The target was the T6SS transcription factor RovC-like DNA binding domain-containing protein.

Target sequence: MKPKVQDEVPWSDRVTAYDNEHFTVYMRLLDASADDASEDEMAQLVLGIDPVREPERARMAVRSHLGRANWMVTTGYKELFAR

Starting nanobody, numbered sequentially along the chain: QVQLVESGGGLVQPGGSLRLSCAASGFDPEKYALLILGWFRQAPGQGLEAVAAIFIIPGSTYYADSVKGRFTISRDNSKNTLYLQMNSLRAEDTAVYYCAAVLEEKDFDLVFSKYWGQGTLVTVSS

Modelled complex:
């Protein structure tokens, strides 16, 4: 079951429930970005947002989720190990 | 019954090198997806410090600022083994080093399982 994608990630200085639900989405975005996928490709293929029909939503969602993904792999992931 | 077993710790002089290994077993790939492998350390009287991690997708690595350029995390997929190559060791690197893993259960949303090894002691001293 694919998790619902919001237009903007709920940002926090701690790992959120949204982050737990979307960890794989973050990793797929980072993988796509490393493969030089465009924002439109990431929106369509990873987030399921049609960039032609919803260009501003696609741009906002990709940039927001990529920003959070980078935070997750540098900082937030440490909370996944916390007890 | 996932198990992580560290090895390779010991006594080494400042400036020396040491290679830690972490053997993983008991992982059922039909039920779990491996997400993160990492090394943590705990010096006497200190909290746990994240040293290095590999994110399985996208394959990227992270290092604590205190070890960048000196330590290298790697893995051997064919042997289910995680490594930490430690070069230019300093007294401040003295700690118990733990291998850790985060797995996601394939049949359940939001269920992460965390596994830790029992640790291997590294002492950097003259």

All structures and outcomes here were computed, not measured in an experiment.

The first trial was Lys114Trp in the binder's CDR3, where lysine lay against target Leu80 and Phe81 and hydrogen-bonded to the backbone of Ala82. Predicted affinity fell, so the starting design remained the baseline. The variant had no reliable pose, but a rigid indole probably fitted poorly where a flexible polar chain had reached the target backbone.

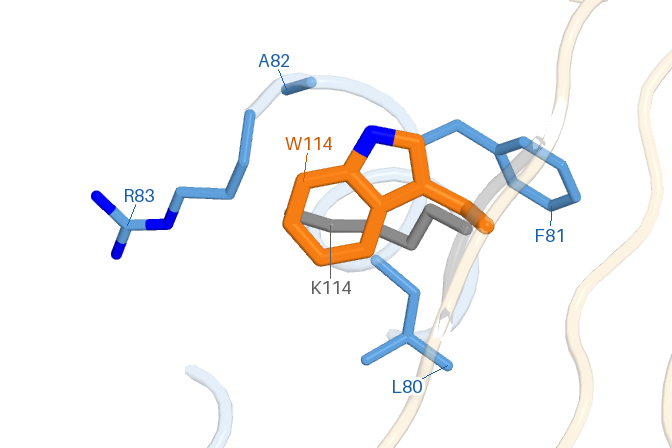
Lys114Trp near target Leu80, Phe81 and Ala82, with the old side chain gray, the new one orange and target residues blue. Only one of the repeated predictions is pictured each time, with dashes for its possible hydrogen bonds; the text goes by what most predictions agree on, which may be fewer bonds.

Next came Phe55Val in CDR2, replacing a ring that nestled among target Phe23, Met27, Val73 and Tyr77. The swap was predicted to impair binding and was dropped. Its binding mode was uncertain, though valine was likely too short to span this hydrophobic patch on the target's helices.

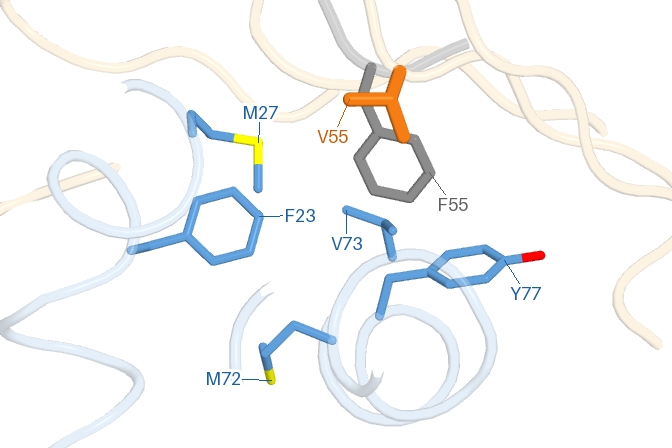
Phe55Val among target Phe23, Met27, Val73 and Tyr77.

The third trial paired Phe108Val with Asp109Pro in CDR3. Phe108 had no consistent contact with the target, and Asp109 only grazed target Met1. Predicted affinity rose sharply, and both swaps entered the baseline. Neither new residue held a steady contact, so direct interactions did not explain the gain. Proline may have restricted the loop to a useful shape, but the two effects were not separated.

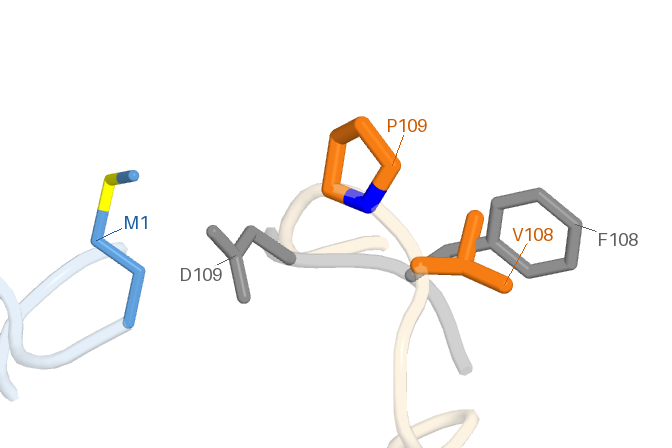
Phe108Val and Asp109Pro, shown with target Met1.

Ile57His then changed a CDR2 residue that rested on target Met27 and Arg28. It was expected to hurt badly and was not kept. No dependable pose emerged. A polar imidazole was plausibly a poor substitute for a branched hydrocarbon against methionine and the aliphatic stretch of arginine.

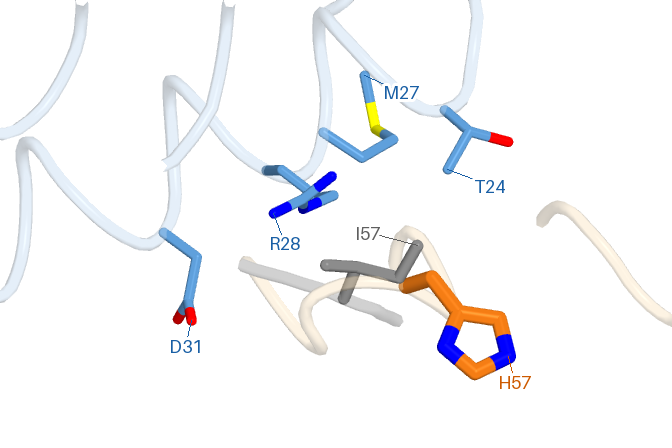
Ile57His beside target Met27, Arg28 and Asp31.

Phe55Tyr and Tyr62Ile were tried together in CDR2. In this baseline, Phe55 touched target Met27, Val73 and Tyr77, while Tyr62 lay along target Thr74, Tyr77 and Lys78 and hydrogen-bonded to that lysine. Predicted affinity fell steeply, and the baseline stood. The variant could not be placed with confidence. One swap added a hydroxyl at a greasy patch and the other removed both a ring and a hydrogen-bonding group, so either could have been costly.

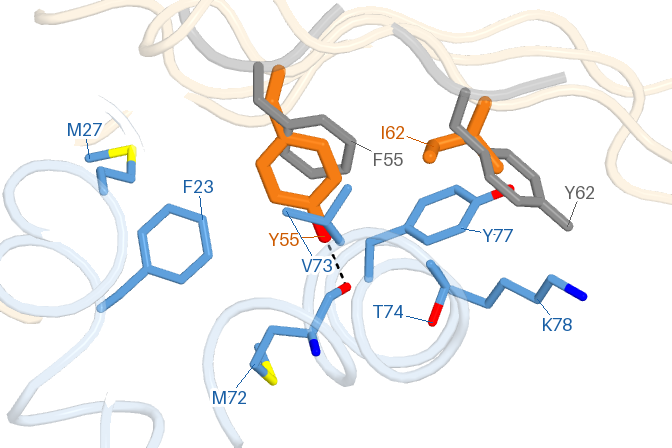
Phe55Tyr and Tyr62Ile with target Met27, Val73, Thr74, Tyr77 and Lys78.

The sixth trial, Pro58Asn, replaced the CDR2 proline that sat against target Met27, Leu30 and Asp31. It was predicted to impair binding severely, so proline stayed. There was no trustworthy pose to inspect, but asparagine would be expected to loosen the loop backbone while giving up a compact nonpolar surface.

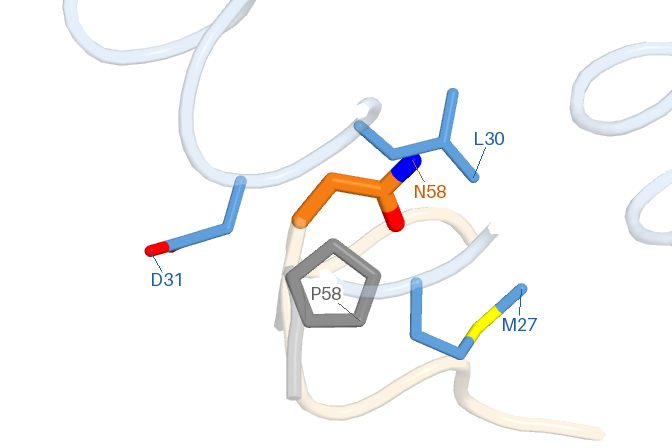
Pro58Asn next to target Met27, Leu30 and Asp31.

Phe55Met was then combined with Ala101Tyr in CDR3. Phe55 contacted target Met27, Val73 and Tyr77, whereas Ala101 just brushed target Phe81. The pair was expected to hurt greatly and was discarded, with its pose unresolved. Methionine kept the hydrophobicity but lacked a flat, rigid face, and tyrosine may have been too bulky for a site that had held only a methyl group.

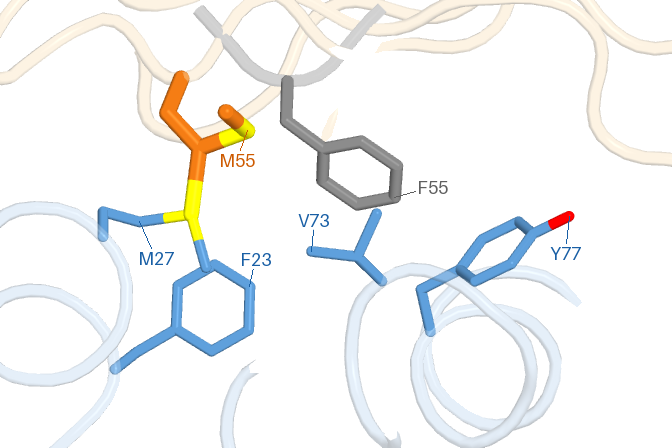
Phe55Met among target Phe23, Met27, Val73 and Tyr77.

Pro58His put a different ring at the binder position facing target Met27, Leu30 and Asp31. Predicted affinity fell a long way, leaving the baseline unchanged and giving no clear binding mode. Together with the asparagine result, this suggested that the site depended on proline's small size or backbone constraint, and that hydrogen-bonding potential near target Asp31 was no substitute.

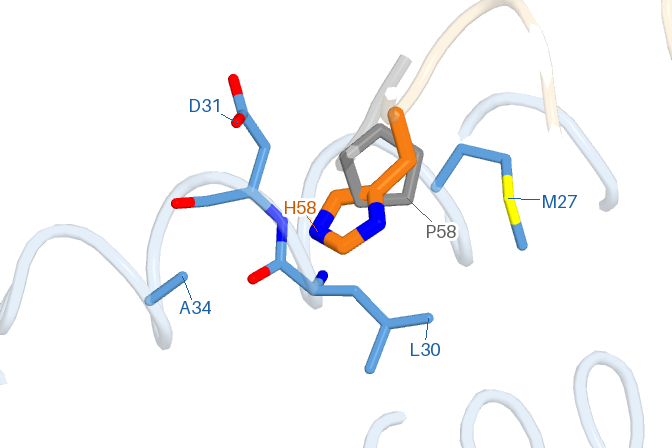
Pro58His beside target Met27, Leu30, Asp31 and Ala34.

The ninth trial joined Ile36Pro in CDR1 to Ile57Leu in CDR2. Ile36 leaned on target Phe23 and Phe81, and Ile57 on target Met27 and Arg28. The combination was predicted to impair binding heavily and was set aside. Its contacts could not be assigned reliably. Proline might have distorted the backbone beneath the two target rings, although leucine's different branching could also have mattered.

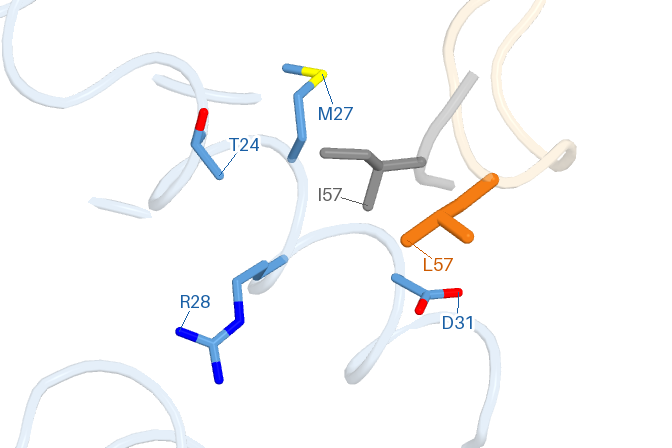
Ile57Leu, laid onto the earlier design's pose, near target Met27, Arg28 and Asp31.

Lys114Asn revisited the CDR3 lysine that touched target Leu80 and Phe81 and bonded to the Ala82 backbone. This swap was predicted to improve binding and became part of the baseline. Asparagine stayed against target Phe81 and hydrogen-bonded to the backbone of Leu80 instead. Elsewhere, binder Ile57 traded target Arg28 for Asp31. A shorter polar side chain may have reached the target's terminal loop with less flexibility to lose.

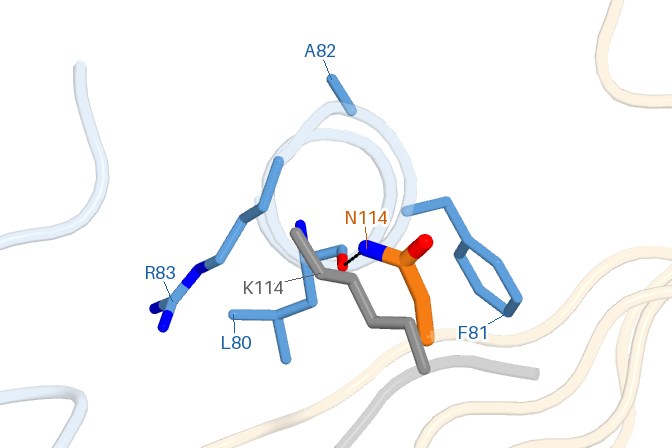
Lys114Asn alongside target Leu80, Phe81, Ala82 and Arg83.

Phe55Val returned in the eleventh trial, accompanied by Phe112Ile in CDR3. Phe55 met target Met27, Val73 and Tyr77, and Phe112 met target Asn20, Phe23 and Leu80. A large fall in predicted affinity ruled the pair out, and no convincing pose was found. Shrinking two rings probably left the interface underpacked. Since Phe55Val had already been unfavorable alone, the share due to Phe112Ile was unclear.

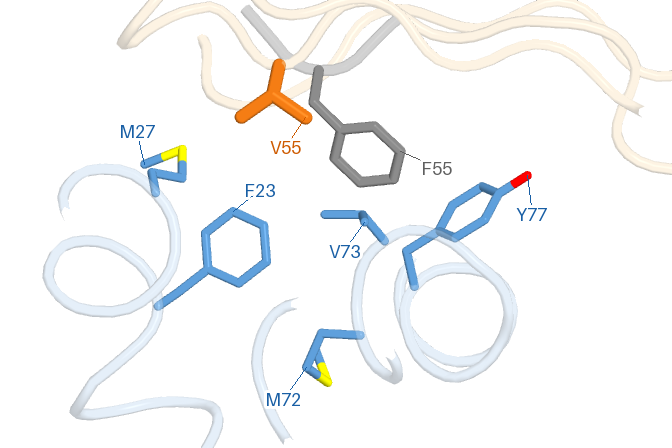
Phe55Val facing target Phe23, Met27, Val73 and Tyr77.

Glu104Gln and Asn114Leu followed, both in CDR3. Glu104 made only glancing contact with target Thr24, while Asn114 bonded to the target's Leu80 backbone and touched Phe81. These swaps were expected to hurt considerably, and neither was retained. The pose was uncertain, but leucine's side chain could not have kept the hydrogen bond. That fitted the earlier tryptophan result, though losing the charge of Glu104 may have contributed.

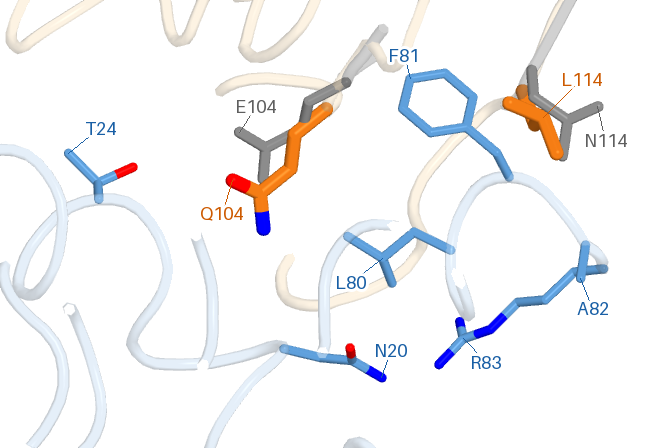
Glu104Gln and Asn114Leu with target Thr24, Leu80 and Phe81.

The thirteenth trial combined Leu110Gly and Asn114Asp in CDR3. Leu110 rested against target Glu21, and Asn114 still engaged target Leu80 and Phe81. Predicted affinity rose substantially, making this the new baseline. Gly110 formed a backbone-to-backbone hydrogen bond with target Asn20, while Asp114 contacted target Phe81 and Ala82 and bonded to the Ala82 backbone.

Other contacts appeared too: binder Ile36 reached target Tyr77, framework Tyr98 met target Arg83, and binder Glu104 hydrogen-bonded to target Thr24. Glycine may have let the loop settle closer to the helix, and aspartate may have suited the backbone amides and nearby arginine of the target's tail. Neither swap was tested alone.

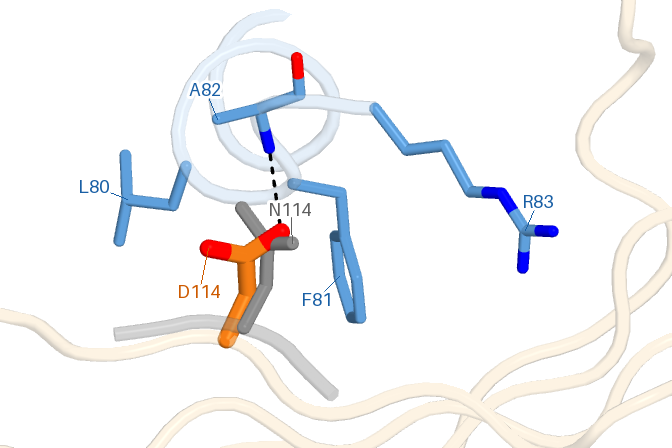
Asn114Asp alongside target Leu80, Phe81, Ala82 and Arg83.

Phe55Trp enlarged the CDR2 ring, which now touched target Phe23, Met27, Val73 and Tyr77. It was predicted to impair binding strongly and was rejected. Tryptophan kept those partners and added target Met72, but binder Ile36 lost target Phe23, binder Pro58 lost target Met27, and binder Glu104 lost its bond to target Thr24. The larger ring seemed to fit only by displacing other parts of the interface.

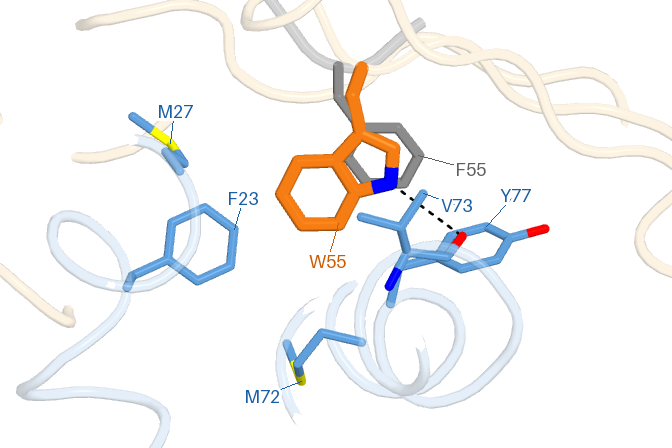
Phe55Trp among target Phe23, Met27, Met72, Val73 and Tyr77.

Phe55Leu was next paired with Gly110Ser, altering the ring in that same hydrophobic patch and the glycine bonded to target Asn20. Predicted affinity fell far below the baseline, which was kept. Leucine held target Met27 and Val73 but missed the rings of Phe23 and Tyr77. Serine touched target Glu21 and lacked the Asn20 bond. Binder Ile36 gained target Leu80, but binder Glu104 lost its Thr24 bond and Pro109 its contact with target Glu21. Lost aromatic packing, a shifted CDR3 or both could have been responsible.

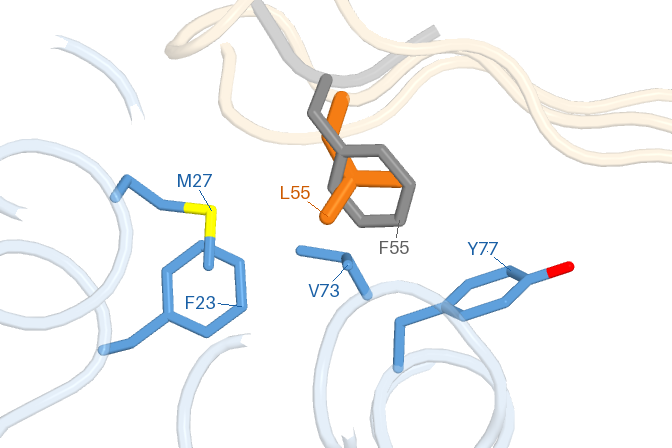
Phe55Leu facing target Phe23, Met27, Val73 and Tyr77.

The sixteenth trial made the swaps Ile36Leu and Ile57Gly. Ile36 lay against target Phe23, Tyr77 and Phe81, and Ile57 against target Met27. The pair was expected to hurt a great deal, so both isoleucines stayed. Leucine no longer reached target Phe23, glycine left Met27 and merely skimmed Asp31, and binder Pro109 came away from target Glu21. Reduced hydrophobic coverage at both swapped sites was a likely cause.

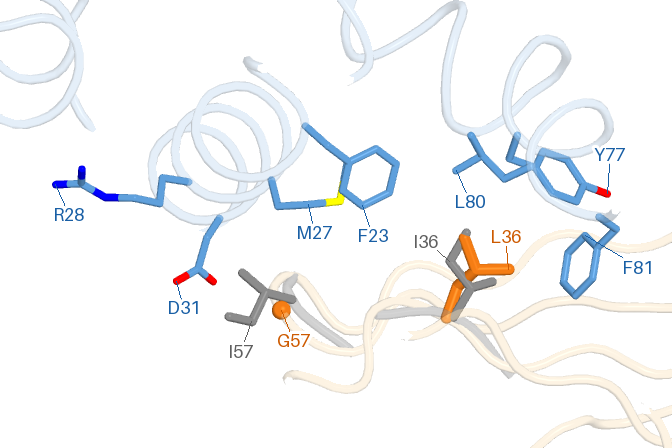
Ile36Leu and Ile57Gly with target Phe23, Met27, Asp31, Tyr77 and Phe81.

Pro109Thr and Phe112Leu came together in CDR3, where Pro109 touched target Glu21 and Phe112 touched target Asn20, Phe23 and Leu80. Predicted affinity was essentially unchanged, and the baseline was retained. Threonine kept target Glu21 and added Pro3, while leucine kept target Asn20 and Leu80 but lost Phe23. Binder Ile57 regained target Arg28, and binder Gly110 lost its bond to Asn20. The gains and losses may simply have cancelled.

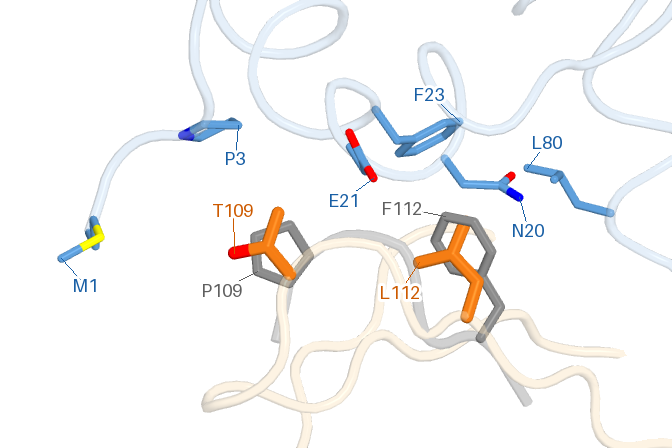
Pro109Thr and Phe112Leu near target Pro3, Asn20, Glu21, Phe23 and Leu80.

Ile36Val and Pro58Gln changed the CDR1 residue on target Phe23, Tyr77 and Phe81 and the CDR2 residue on target Met27, Leu30 and Asp31. They were predicted to impair binding severely and were not adopted. Valine lost target Tyr77, and glutamine retained only Leu30. In CDR3, Pro109 lost target Glu21 and Gly110 lost its bond to target Asn20. Earlier single swaps made the loss of proline a plausible cause, though the shorter valine may have added to it.

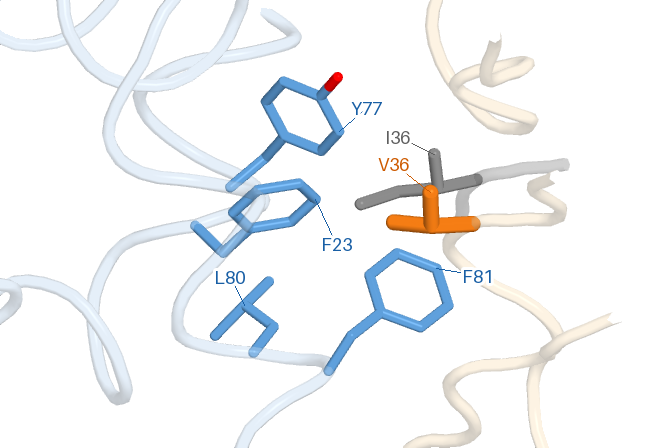
Ile36Val beside target Phe23, Tyr77, Leu80 and Phe81.

The best design overall came from the thirteenth trial. It carried Phe108Val, Asp109Pro, Leu110Gly and Lys114Asp, with a confidently modelled interface and a predicted affinity far above that of the start.

Its sequence was: QVQLVESGGGLVQPGGSLRLSCAASGFDPEKYALLILGWFRQAPGQGLEAVAAIFIIPGSTYYADSVKGRFTISRDNSKNTLYLQMNSLRAEDTAVYYCAAVLEEKDVPGVFSDYWGQGTLVTVSS

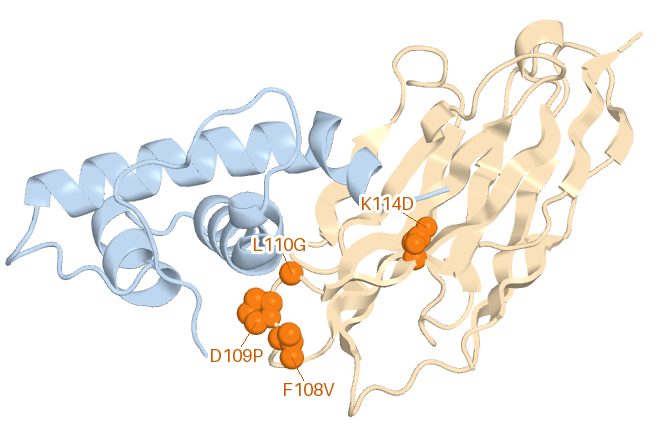
The whole final complex, with the target pale blue, the binder pale orange and side chains that differ from the start as orange spheres.

The predictions favored a binder that closely covered the target's hydrophobic surface of Phe23, Met27, Val73, Tyr77 and Phe81. In CDR2, that meant phenylalanine at 55, isoleucine at 57 and proline at 58. Binder Ile36 and Tyr62 also looked worth keeping, although they were changed only in pairs. Binder Phe40, Ala100, Val102 and Trp116 surrounded target Phe81 but were never varied.

In CDR3, the predictions favored a short polar residue at 114, asparagine or aspartate, able to hydrogen-bond to the backbone of the target's tail. They also favored Val108 with Pro109, and Gly110 with Asp114, while tolerating Thr109 with Leu112. The changes they argued against were shrinking or enlarging the ring at binder position 55, putting polar residues at 57 or 58, and placing a bulky hydrophobic side chain at 114.